Side-chain replacements in a nanobody directed at a Rap1a immunity protein domain

The target was a Rap1a immunity protein domain-containing protein from Gammaproteobacteria, and the site was a largely helical surface bearing aromatic, polar and charged side chains. All structures and effects on binding described here were computed, and none was measured in a laboratory.

Target sequence: MSILSRVIGTRKIFIVSLLWTLSASLPAQDVQGNYNVMGLGNNSCSAYVHEHAAHAAYYLSWLAGYMTAYNYTQEDTYSIFSETKNVMQIETWLLDYCKFNGEETFEQATKSLIRNMKYFRIRSKE

Starting nanobody sequence: DVQLVESGGGLVQPGGSLRLSCAASESIFNYFPMAWYRQGPGEQRELVAVILRSGSTFYADSVKGRFTISRDNAKNMVYLLMSNLRPEDTAVYYCNREDIEPWGQGTQVTVSS

The two are predicted to dock like this:
Amino acid sequence: MSILSRVIGTRKIFIVSLLWTLSASLPAQDVQGNYNVMGLGNNSCSAYVHEHAAHAAYYLSWLAGYMTAYNYTQEDTYSIFSETKNVMQIETWLLDYCKFNGEETFEQATKSLIRNMKYFRIRSKE
Amino acid sequence: DVQLVESGGGLVQPGGSLRLSCAASESIFNYFPMAWYRQGPGEQRELVAVILRSGSTFYADSVKGRFTISRDNAKNMVYLLMSNLRPEDTAVYYCNREDIEPWGQGTQVTVSS
């Protein structure tokens, strides 16, 4: 009786492990780790800093689309941001980052923002 | 060969204060946001505070008003001043650039009566 219980427990562990490996196999990029950046996200950080005063709404629109995709693809994430709590933090972050990293793209600056802001994300709609 | 060395932890009573230090081996870290993280026993690592190159700061709600992050770019240092410490602040504290390698060994903070 006790030997059969241990064998059954072992089988359950194998099933759970197999399910986890399937979840981990989803591709994120091409097979070499590359992906295309479209629109204003491909602009340099230097261009963003220069254009911000006149074109902030266009960059924020691009950012909103990027973050919508983040929210859709990431577990335990309703929203990477609360818009009312974080708008000034978003622009402060992006301008500060880009001022000192002018050769990087706006999408790279957005990834820096997300890496830190995910800790403040809204996990559920309510 | 980049290193981050945390120090200043220890055993302290509730309501006490500690000042954590983070020494970066290279000045390249001065150009990026730097943060303090903590991890309690059996818990996931959580963000405590972030400081940008400009000195702008962001805090987790659980530590707002009690903790102060600062940096001295001339010395390649980041600091965390912790005041009014509580038992739930007990954790290993790490400094890091944006949740990416390399990680230091961390410094243990224990708040116990």
């Amino acid at each position: 009786m006790s030997i059969l219980s241990r064998v059954i427990g072992t089988r359950k562990i194998f099933i759970v492990s197999l399910l986890w490996t399937l979840s981990a196999s989803l591709p994120a990029q091409d097979v070499q780790g590359n992906y295309n950046v479209m629109g204003l996200g491909n602009n340099s950080c230097s261009a963003y800093v220069h254009e911000h005063a006149a074109h902030a709404a266009y960059y924020l629109s691009w950012l909103a689309g990027y973050m919508t995709a983040y929210n859709y693809t990431q577990e335990d994430t309703y929203s990477i941001f609360s818009e009312t709590k974080n708008v000034m933090q978003i622009e402060t972050w992006l301008l500060d980052y880009c001022k000192f990293n002018g050769e990087e793209t706006f999408e790279q600056a957005t990834k820096s923002l997300i890496r830190n802001m995910k800790y403040f994300r809204i996990r559920s709609k309510e | 060969d980049v290193q981050l060395v945390e120090s200043g932890g220890g055993l302290v009573q509730p309501g006490g204060s500690l000042r954590l230090s983070c020494a970066a081996s290279e000045s390249i870290f001065n150009y990026f946001p730097m943060a303090w993280y903590r991890q309690g026993p059996g818990e996931q690592r959580e963000l405590v505070a972030v400081i940008l190159r400009s000195g702008s700061t962001f805090y987790a709600d659980s530590v707002k008003g009690r903790f102060t992050i600062s940096r001295d770019n001339a010395k390649n240092m980041v600091y965390l001043l912790m005041s009014n410490l509580r038992p739930e602040d007990t954790a290993v504290y790490y400094c890091n650039r944006e949740d990416i390698e390399p990680w230091g060994q961390g410094t243990q903070v224990t708040v116990s009566s």

Residues were numbered sequentially along each chain, without an antibody numbering scheme. Each mutant was made from, and compared with, the best design up to that point, called the parent sequence. CDR1, CDR2 and CDR3 denote the nanobody's binding loops.

With phenylalanine in place of Leu52 and tryptophan in place of Tyr59, both in the binder's CDR2, predicted binding became far worse. Leu52 had rested against target Thr92, Trp93 and Asp96, whereas Tyr59 only grazed target Phe120. The larger rings may have fitted poorly, but the mutant could not be placed reliably on the target, and the parent sequence was retained.

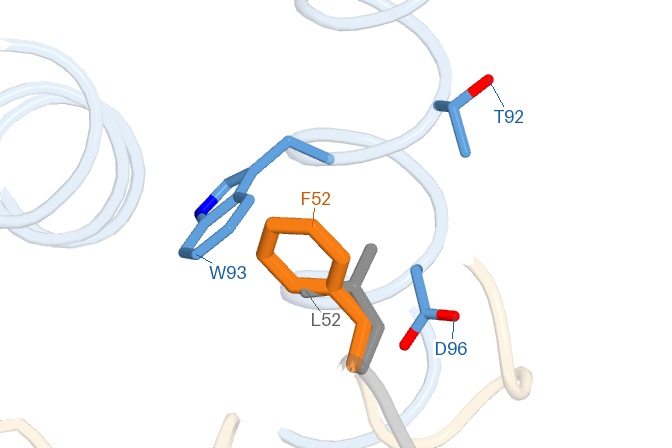
Phenylalanine (orange) in place of Leu52 (gray), overlaid on the parent pose, with target Thr92, Trp93 and Asp96 (blue). These views use one predicted model apiece and draw its polar contacts as dashes; the text goes by what most predictions agree on, which may be fewer bonds.

Asparagine in place of Pro33 in CDR1, with arginine in place of Tyr59, was expected to lower affinity sharply. Pro33 had lain against the rings of target Trp93 and Tyr97, which a small polar amide would probably cover less well. No dependable bound structure was obtained to test this, and neither replacement was kept.

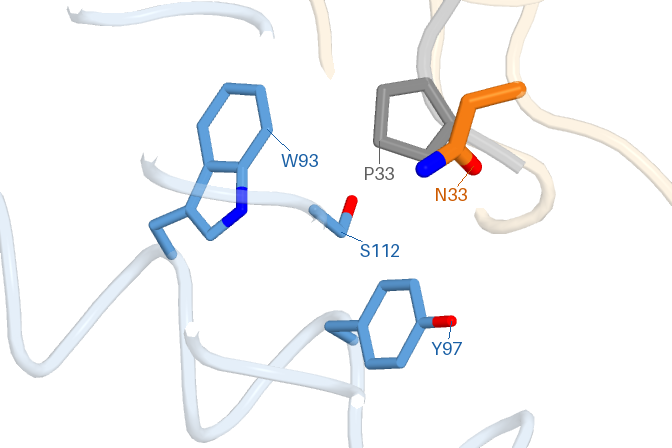
Asparagine in place of Pro33, with target Trp93, Tyr97 and Ser112.

The CDR2 change to glutamate in place of Leu52 and threonine in place of Ser56 hurt predicted binding and was dropped. Ser56 had made only marginal contact with target Thr92. The mutant's position was uncertain, although glutamate would plausibly sacrifice leucine's hydrophobic contact with target Trp93 and repel target Asp96.

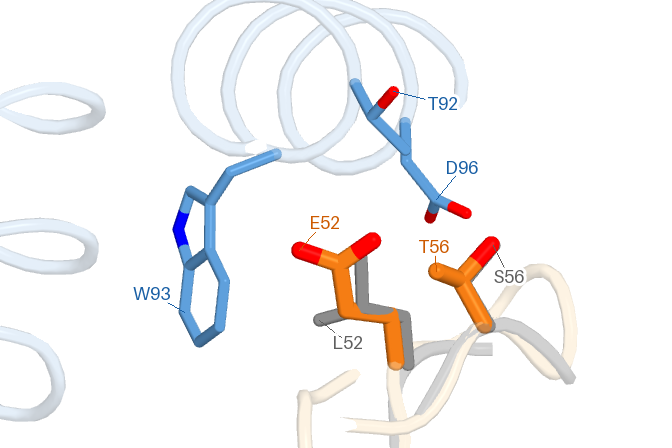
Glutamate in place of Leu52 and threonine in place of Ser56, overlaid on the parent pose, with target Thr92, Trp93 and Asp96.

When it came to asparagine in place of Phe32 in CDR1 and threonine in place of Ser56, predicted binding improved, and this mutant became the parent sequence. Asn32 gave up phenylalanine's contact with target Tyr97, but Thr56 formed a hydrogen bond to target Asp96, while binder Ser54 lost its backbone bond to that residue. Binder Tyr31 and Val50 gained contacts with target Phe100 and Asn116, respectively. The new interactions may have outweighed the losses, though neither replacement could be credited alone.

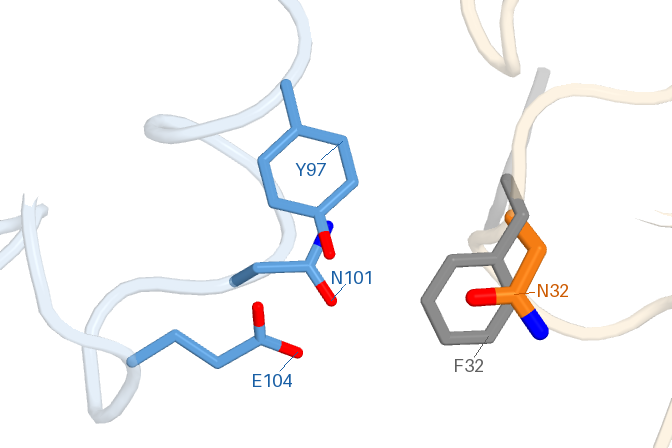
Asparagine in place of Phe32, with target Tyr97, Asn101 and Glu104.

Lysine in place of Asn30 and methionine in place of Leu52 were together expected to raise affinity, and both were carried forward. Position 30, in CDR1, made no persistent target contact before or after. Met52 retained leucine's contacts with target Trp93 and Asp96 and also reached Tyr97, suggesting that a flexible hydrophobic chain suited this aromatic patch. A hydrogen bond from binder Glu98 to target Asn116 was lost.

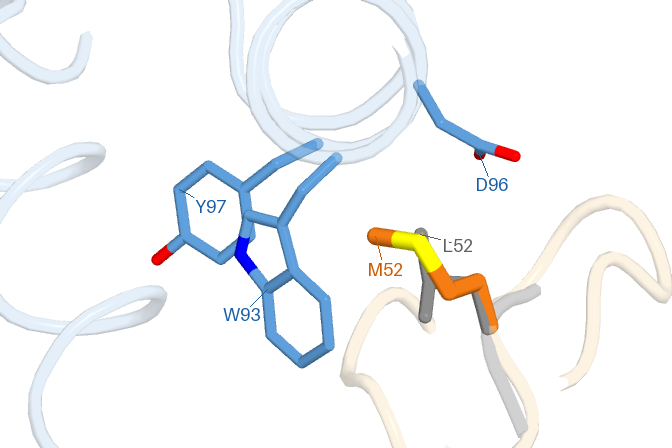
Methionine in place of Leu52, with target Trp93, Asp96 and Tyr97.

Introducing glutamate in place of Ser54 in CDR2 and valine in place of Ile100 in CDR3 hurt predicted binding severely, so the parent sequence stood. Ser54 had hydrogen-bonded to target Asp96, and Ile100 had leaned on target Arg115. Exchanging a hydroxyl for a carboxylate beside Asp96 was a likely penalty, but no credible complex emerged to confirm it.

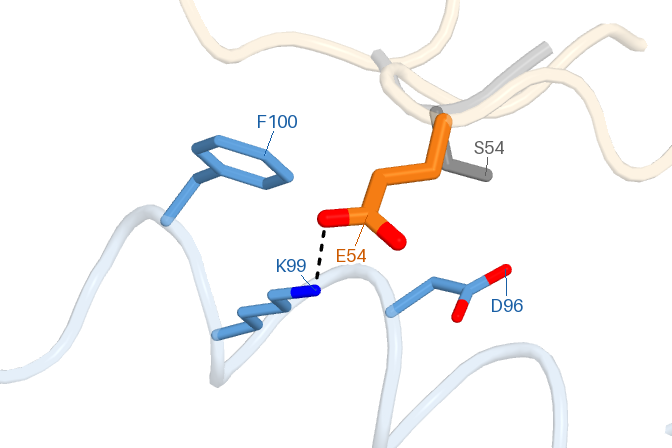
Glutamate in place of Ser54, with target Asp96, Lys99 and Phe100.

With glycine in place of Arg53 in CDR2 and leucine in place of Ile100, predicted binding stayed about where it was, and the mutant was not adopted. Arg53 had packed against target Phe100, whereas glycine only brushed that residue and Asp96. Leucine preserved the contact with target Arg115, while binder Glu98 lost its packing against target Ser112. The Arg53 side chain therefore appeared dispensable, at least in this pairing.

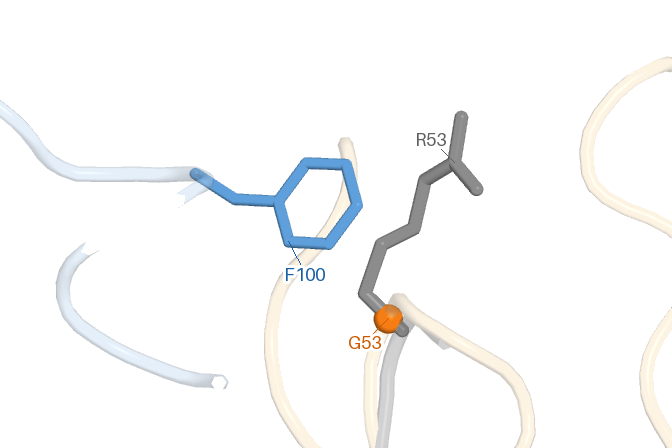
Glycine in place of Arg53, with target Phe100.

Isoleucine in place of Glu98 and serine in place of Asp99, both in CDR3, were expected to reduce affinity greatly and were discarded. Glu98 had hydrogen-bonded to target Ser112, and Asp99 had formed a salt bridge with target Lys118 and a hydrogen bond with Tyr119. The mutant had no well-defined binding mode, possibly because it had lost both acids facing a positively charged stretch of the target.

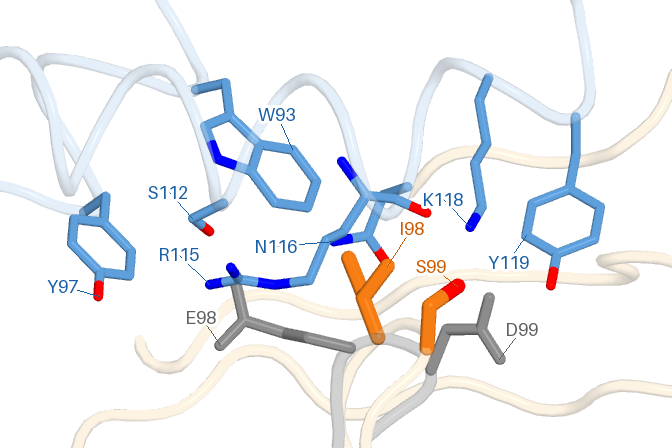
Isoleucine in place of Glu98 and serine in place of Asp99, overlaid on the parent pose, with target Ser112, Arg115, Lys118 and Tyr119.

The change to asparagine in place of Met52 and serine in place of Glu98 badly hurt modelled binding and was not kept. The new contacts could not be established. Both side chains were shorter, so asparagine probably covered less of target Trp93 and Tyr97, and serine may have fallen short of target Ser112.

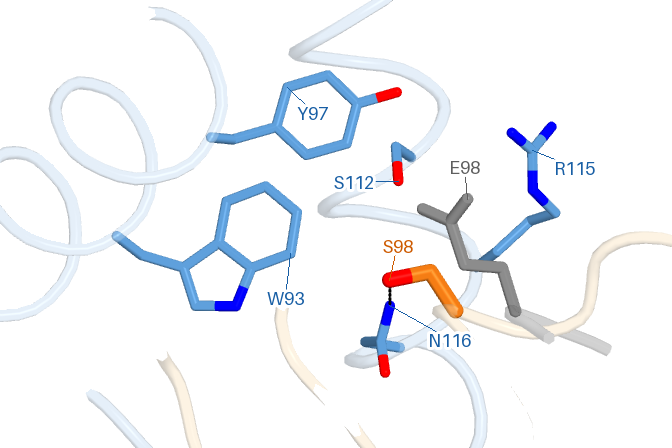
Serine in place of Glu98, with target Ser112, Arg115 and Asn116.

For lysine in place of Arg53 and arginine in place of Asp99, predicted binding was far worse, leaving the parent sequence unchanged. Lysine conserved the charge beside target Phe100, whereas arginine reversed the charge that had paired with target Lys118. Repulsion from Lys118 and nearby Arg115 seemed the likelier cause, although the mutant's placement was unreliable.

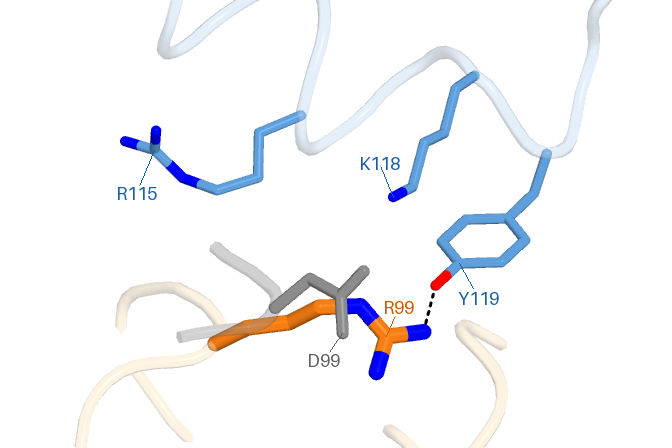
Arginine in place of Asp99, with target Arg115, Lys118 and Tyr119.

Arginine in place of Pro33 and serine in place of Asp99 were expected to weaken affinity markedly, and neither was retained. No trustworthy complex resulted. Serine could not maintain the salt bridge to target Lys118, and a long charged chain may have been a poor substitute for proline against target Trp93 and Tyr97.

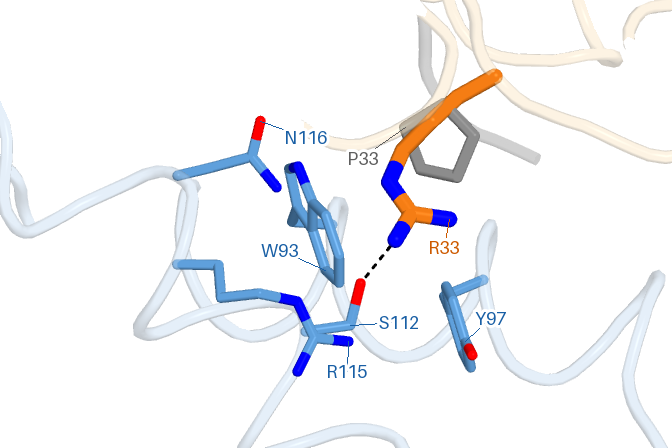
Arginine in place of Pro33, with target Trp93, Tyr97 and Arg115.

Putting glycine in place of Pro33 and leucine in place of Phe58 in CDR2 greatly hurt predicted binding, and the mutant was set aside. Gly33 made no lasting target contact, and Leu58 touched target Gln89 and Phe120 instead of Gln89 and Trp93. Both positions thus let go of Trp93, a plausible source of the decline. Binder Thr56 also lost its hydrogen bond to target Asp96, and binder Glu98 its packing against target Ser112.

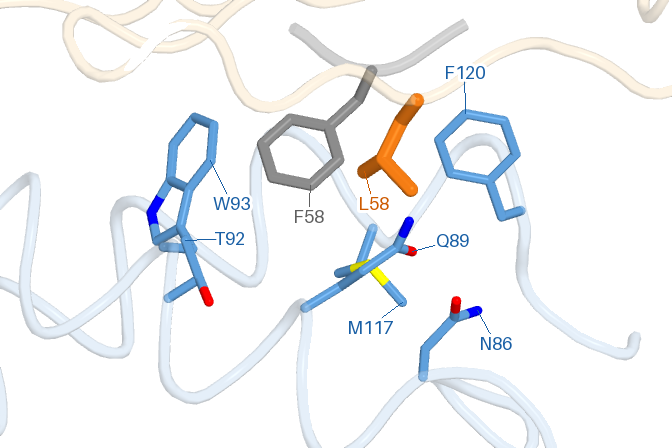
Leucine in place of Phe58, with target Gln89, Trp93 and Phe120.

When it came to tyrosine in place of Pro33 and glycine in place of Ser54, predicted binding improved, giving a new parent sequence. Tyr33 contacted target Trp93 but not Tyr97, and Gly54 bonded to target Asp96 through its backbone, standing in for the serine hydroxyl. Binder Asn32 now lay against target Tyr97 and hydrogen-bonded to Asn101, while binder Thr56 met target Thr92. Binder Tyr31 lost contact with target Phe100, as did binder Glu98 with target Ser112. The gain may have reflected a resettling of the loops more than either replacement alone.

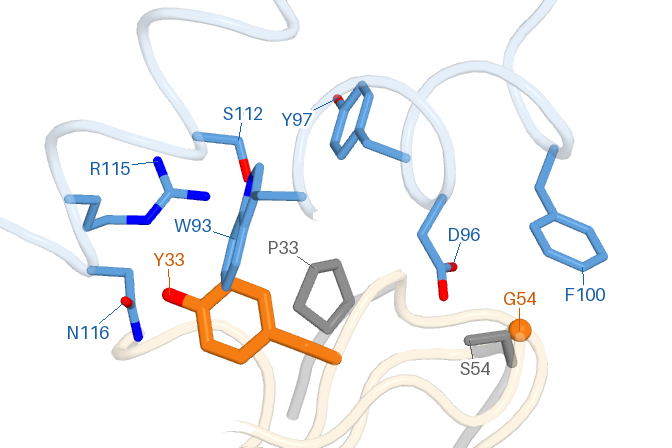
Tyrosine in place of Pro33 and glycine in place of Ser54, with target Trp93, Asp96, Tyr97 and Phe100.

Proline in place of Tyr33 and aspartate in place of Thr56 were expected to lower affinity steeply and were not carried forward. Pro33 again contacted target Trp93 and Tyr97. Asp56 still touched target Thr92, but exchanged threonine's hydrogen bonding to target Asp96 for a close approach of like charges. Among other shifts, binder Asn32 lost its contacts with target Tyr97 and Asn101, and binder Glu98 regained its bond to target Ser112. Because earlier parent sequences had accommodated proline, repulsion was the more probable explanation.

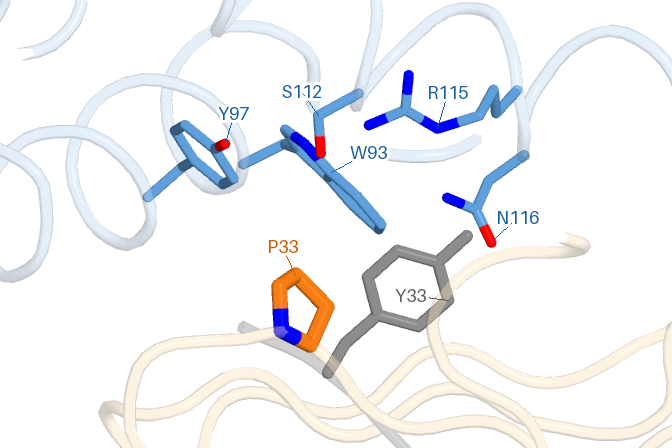
Proline in place of Tyr33, with target Trp93, Tyr97 and Ser112.

The change to tryptophan in place of Asn32 and tyrosine in place of Phe58 strongly hurt computed binding and was rejected. Tryptophan may have been too bulky where asparagine had met target Tyr97 and Asn101, and tyrosine added a hydroxyl to a ring that had packed against target Gln89 and Trp93. Without a reliable bound structure, these possibilities remained unresolved.

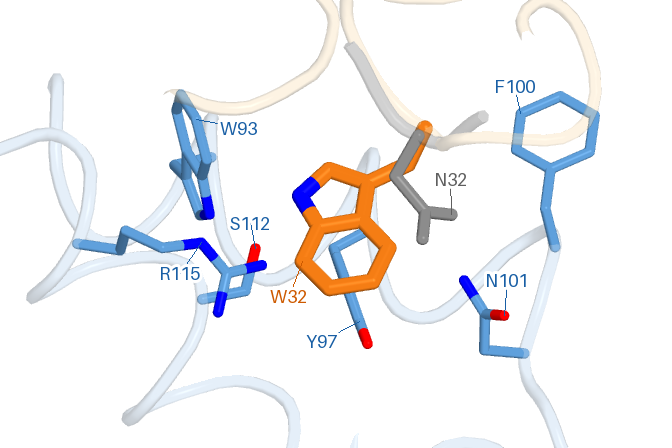
Tryptophan in place of Asn32, overlaid on the parent pose, with target Tyr97, Phe100 and Asn101.

With glutamine in place of Tyr33 and phenylalanine in place of Met52, predicted binding became much worse, and the parent sequence was kept. Both original residues had contacted target Trp93. The mutant's orientation was uncertain, but glutamine removed an aromatic surface, and a rigid phenyl ring may have been unable to follow methionine's path across target Trp93, Asp96 and Tyr97.

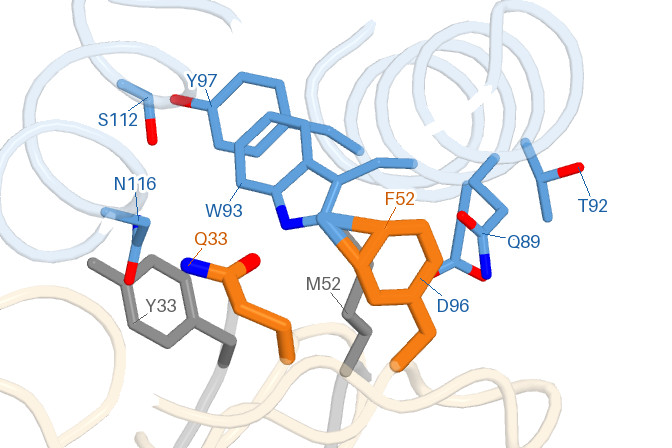
Phenylalanine in place of Met52 and glutamine in place of Tyr33, with target Trp93, Asp96 and Tyr97.

Arginine in place of Asn32 and leucine in place of Phe58 were expected to cut affinity substantially, and neither was adopted. Arg32 packed against and hydrogen-bonded to target Tyr97 and formed a salt bridge with Glu104, while binder Arg53 gained a bond to the backbone of target Phe100. However, the bond to target Asn101 disappeared, and Leu58 contacted target Lys85 and Phe120 instead of Gln89 and Trp93. As in the earlier Leu58 mutant, losing Trp93 may have been costly, here despite the added polar interactions.

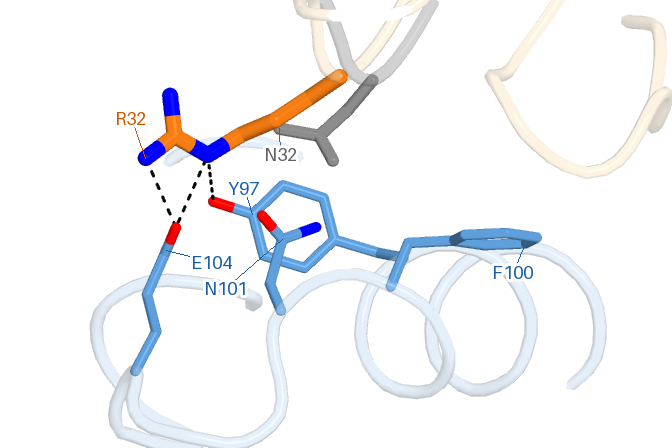
Arginine in place of Asn32, with target Tyr97, Phe100, Asn101 and Glu104.

The best design overall carried lysine in place of Asn30, asparagine in place of Phe32, tyrosine in place of Pro33, methionine in place of Leu52, glycine in place of Ser54 and threonine in place of Ser56. Its predicted binding was far better than that of the starting nanobody, and its interface was modelled with moderate confidence.

Final sequence: DVQLVESGGGLVQPGGSLRLSCAASESIFKYNYMAWYRQGPGEQRELVAVIMRGGTTFYADSVKGRFTISRDNAKNMVYLLMSNLRPEDTAVYYCNREDIEPWGQGTQVTVSS

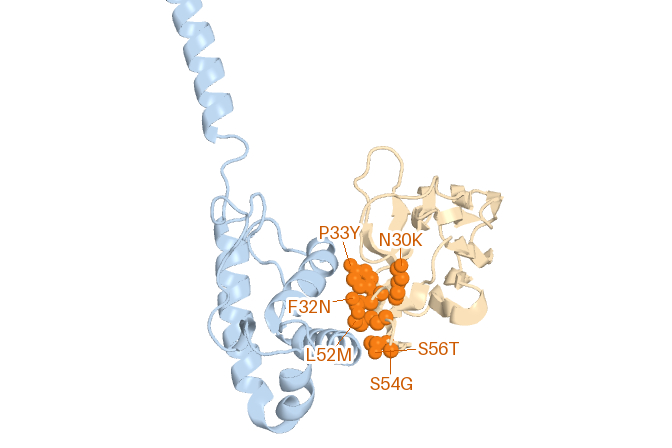
The final complex, with the target in pale blue, the binder in pale orange and side chains that differ from the start as orange spheres.

Because replacements came in pairs, the preferences at individual positions remained inferences. The predictions favored covering target Trp93 with binder Tyr33, a flexible hydrophobic Met52 and an aromatic Phe58, with the compact Asn32 beside target Tyr97 and Asn101. Around target Asp96 they favored neutral hydrogen-bond donors, supplied by binder Thr56 and the Gly54 backbone. They also favored keeping the binder's acidic Glu98 and Asp99, which in the final model paired with target Arg115 and Lys118, respectively. Framework residues Tyr37 and Leu47 covered the target's Tyr119 and Phe120 patch but were never varied, while binder positions 53 and 100 appeared more tolerant. The predictions disfavored designs with acids at binder positions 52, 54 or 56, phenylalanine or asparagine at 52, glycine, arginine or an amide at 33, tryptophan or arginine at 32, or a replacement of Phe58 or either CDR3 acid.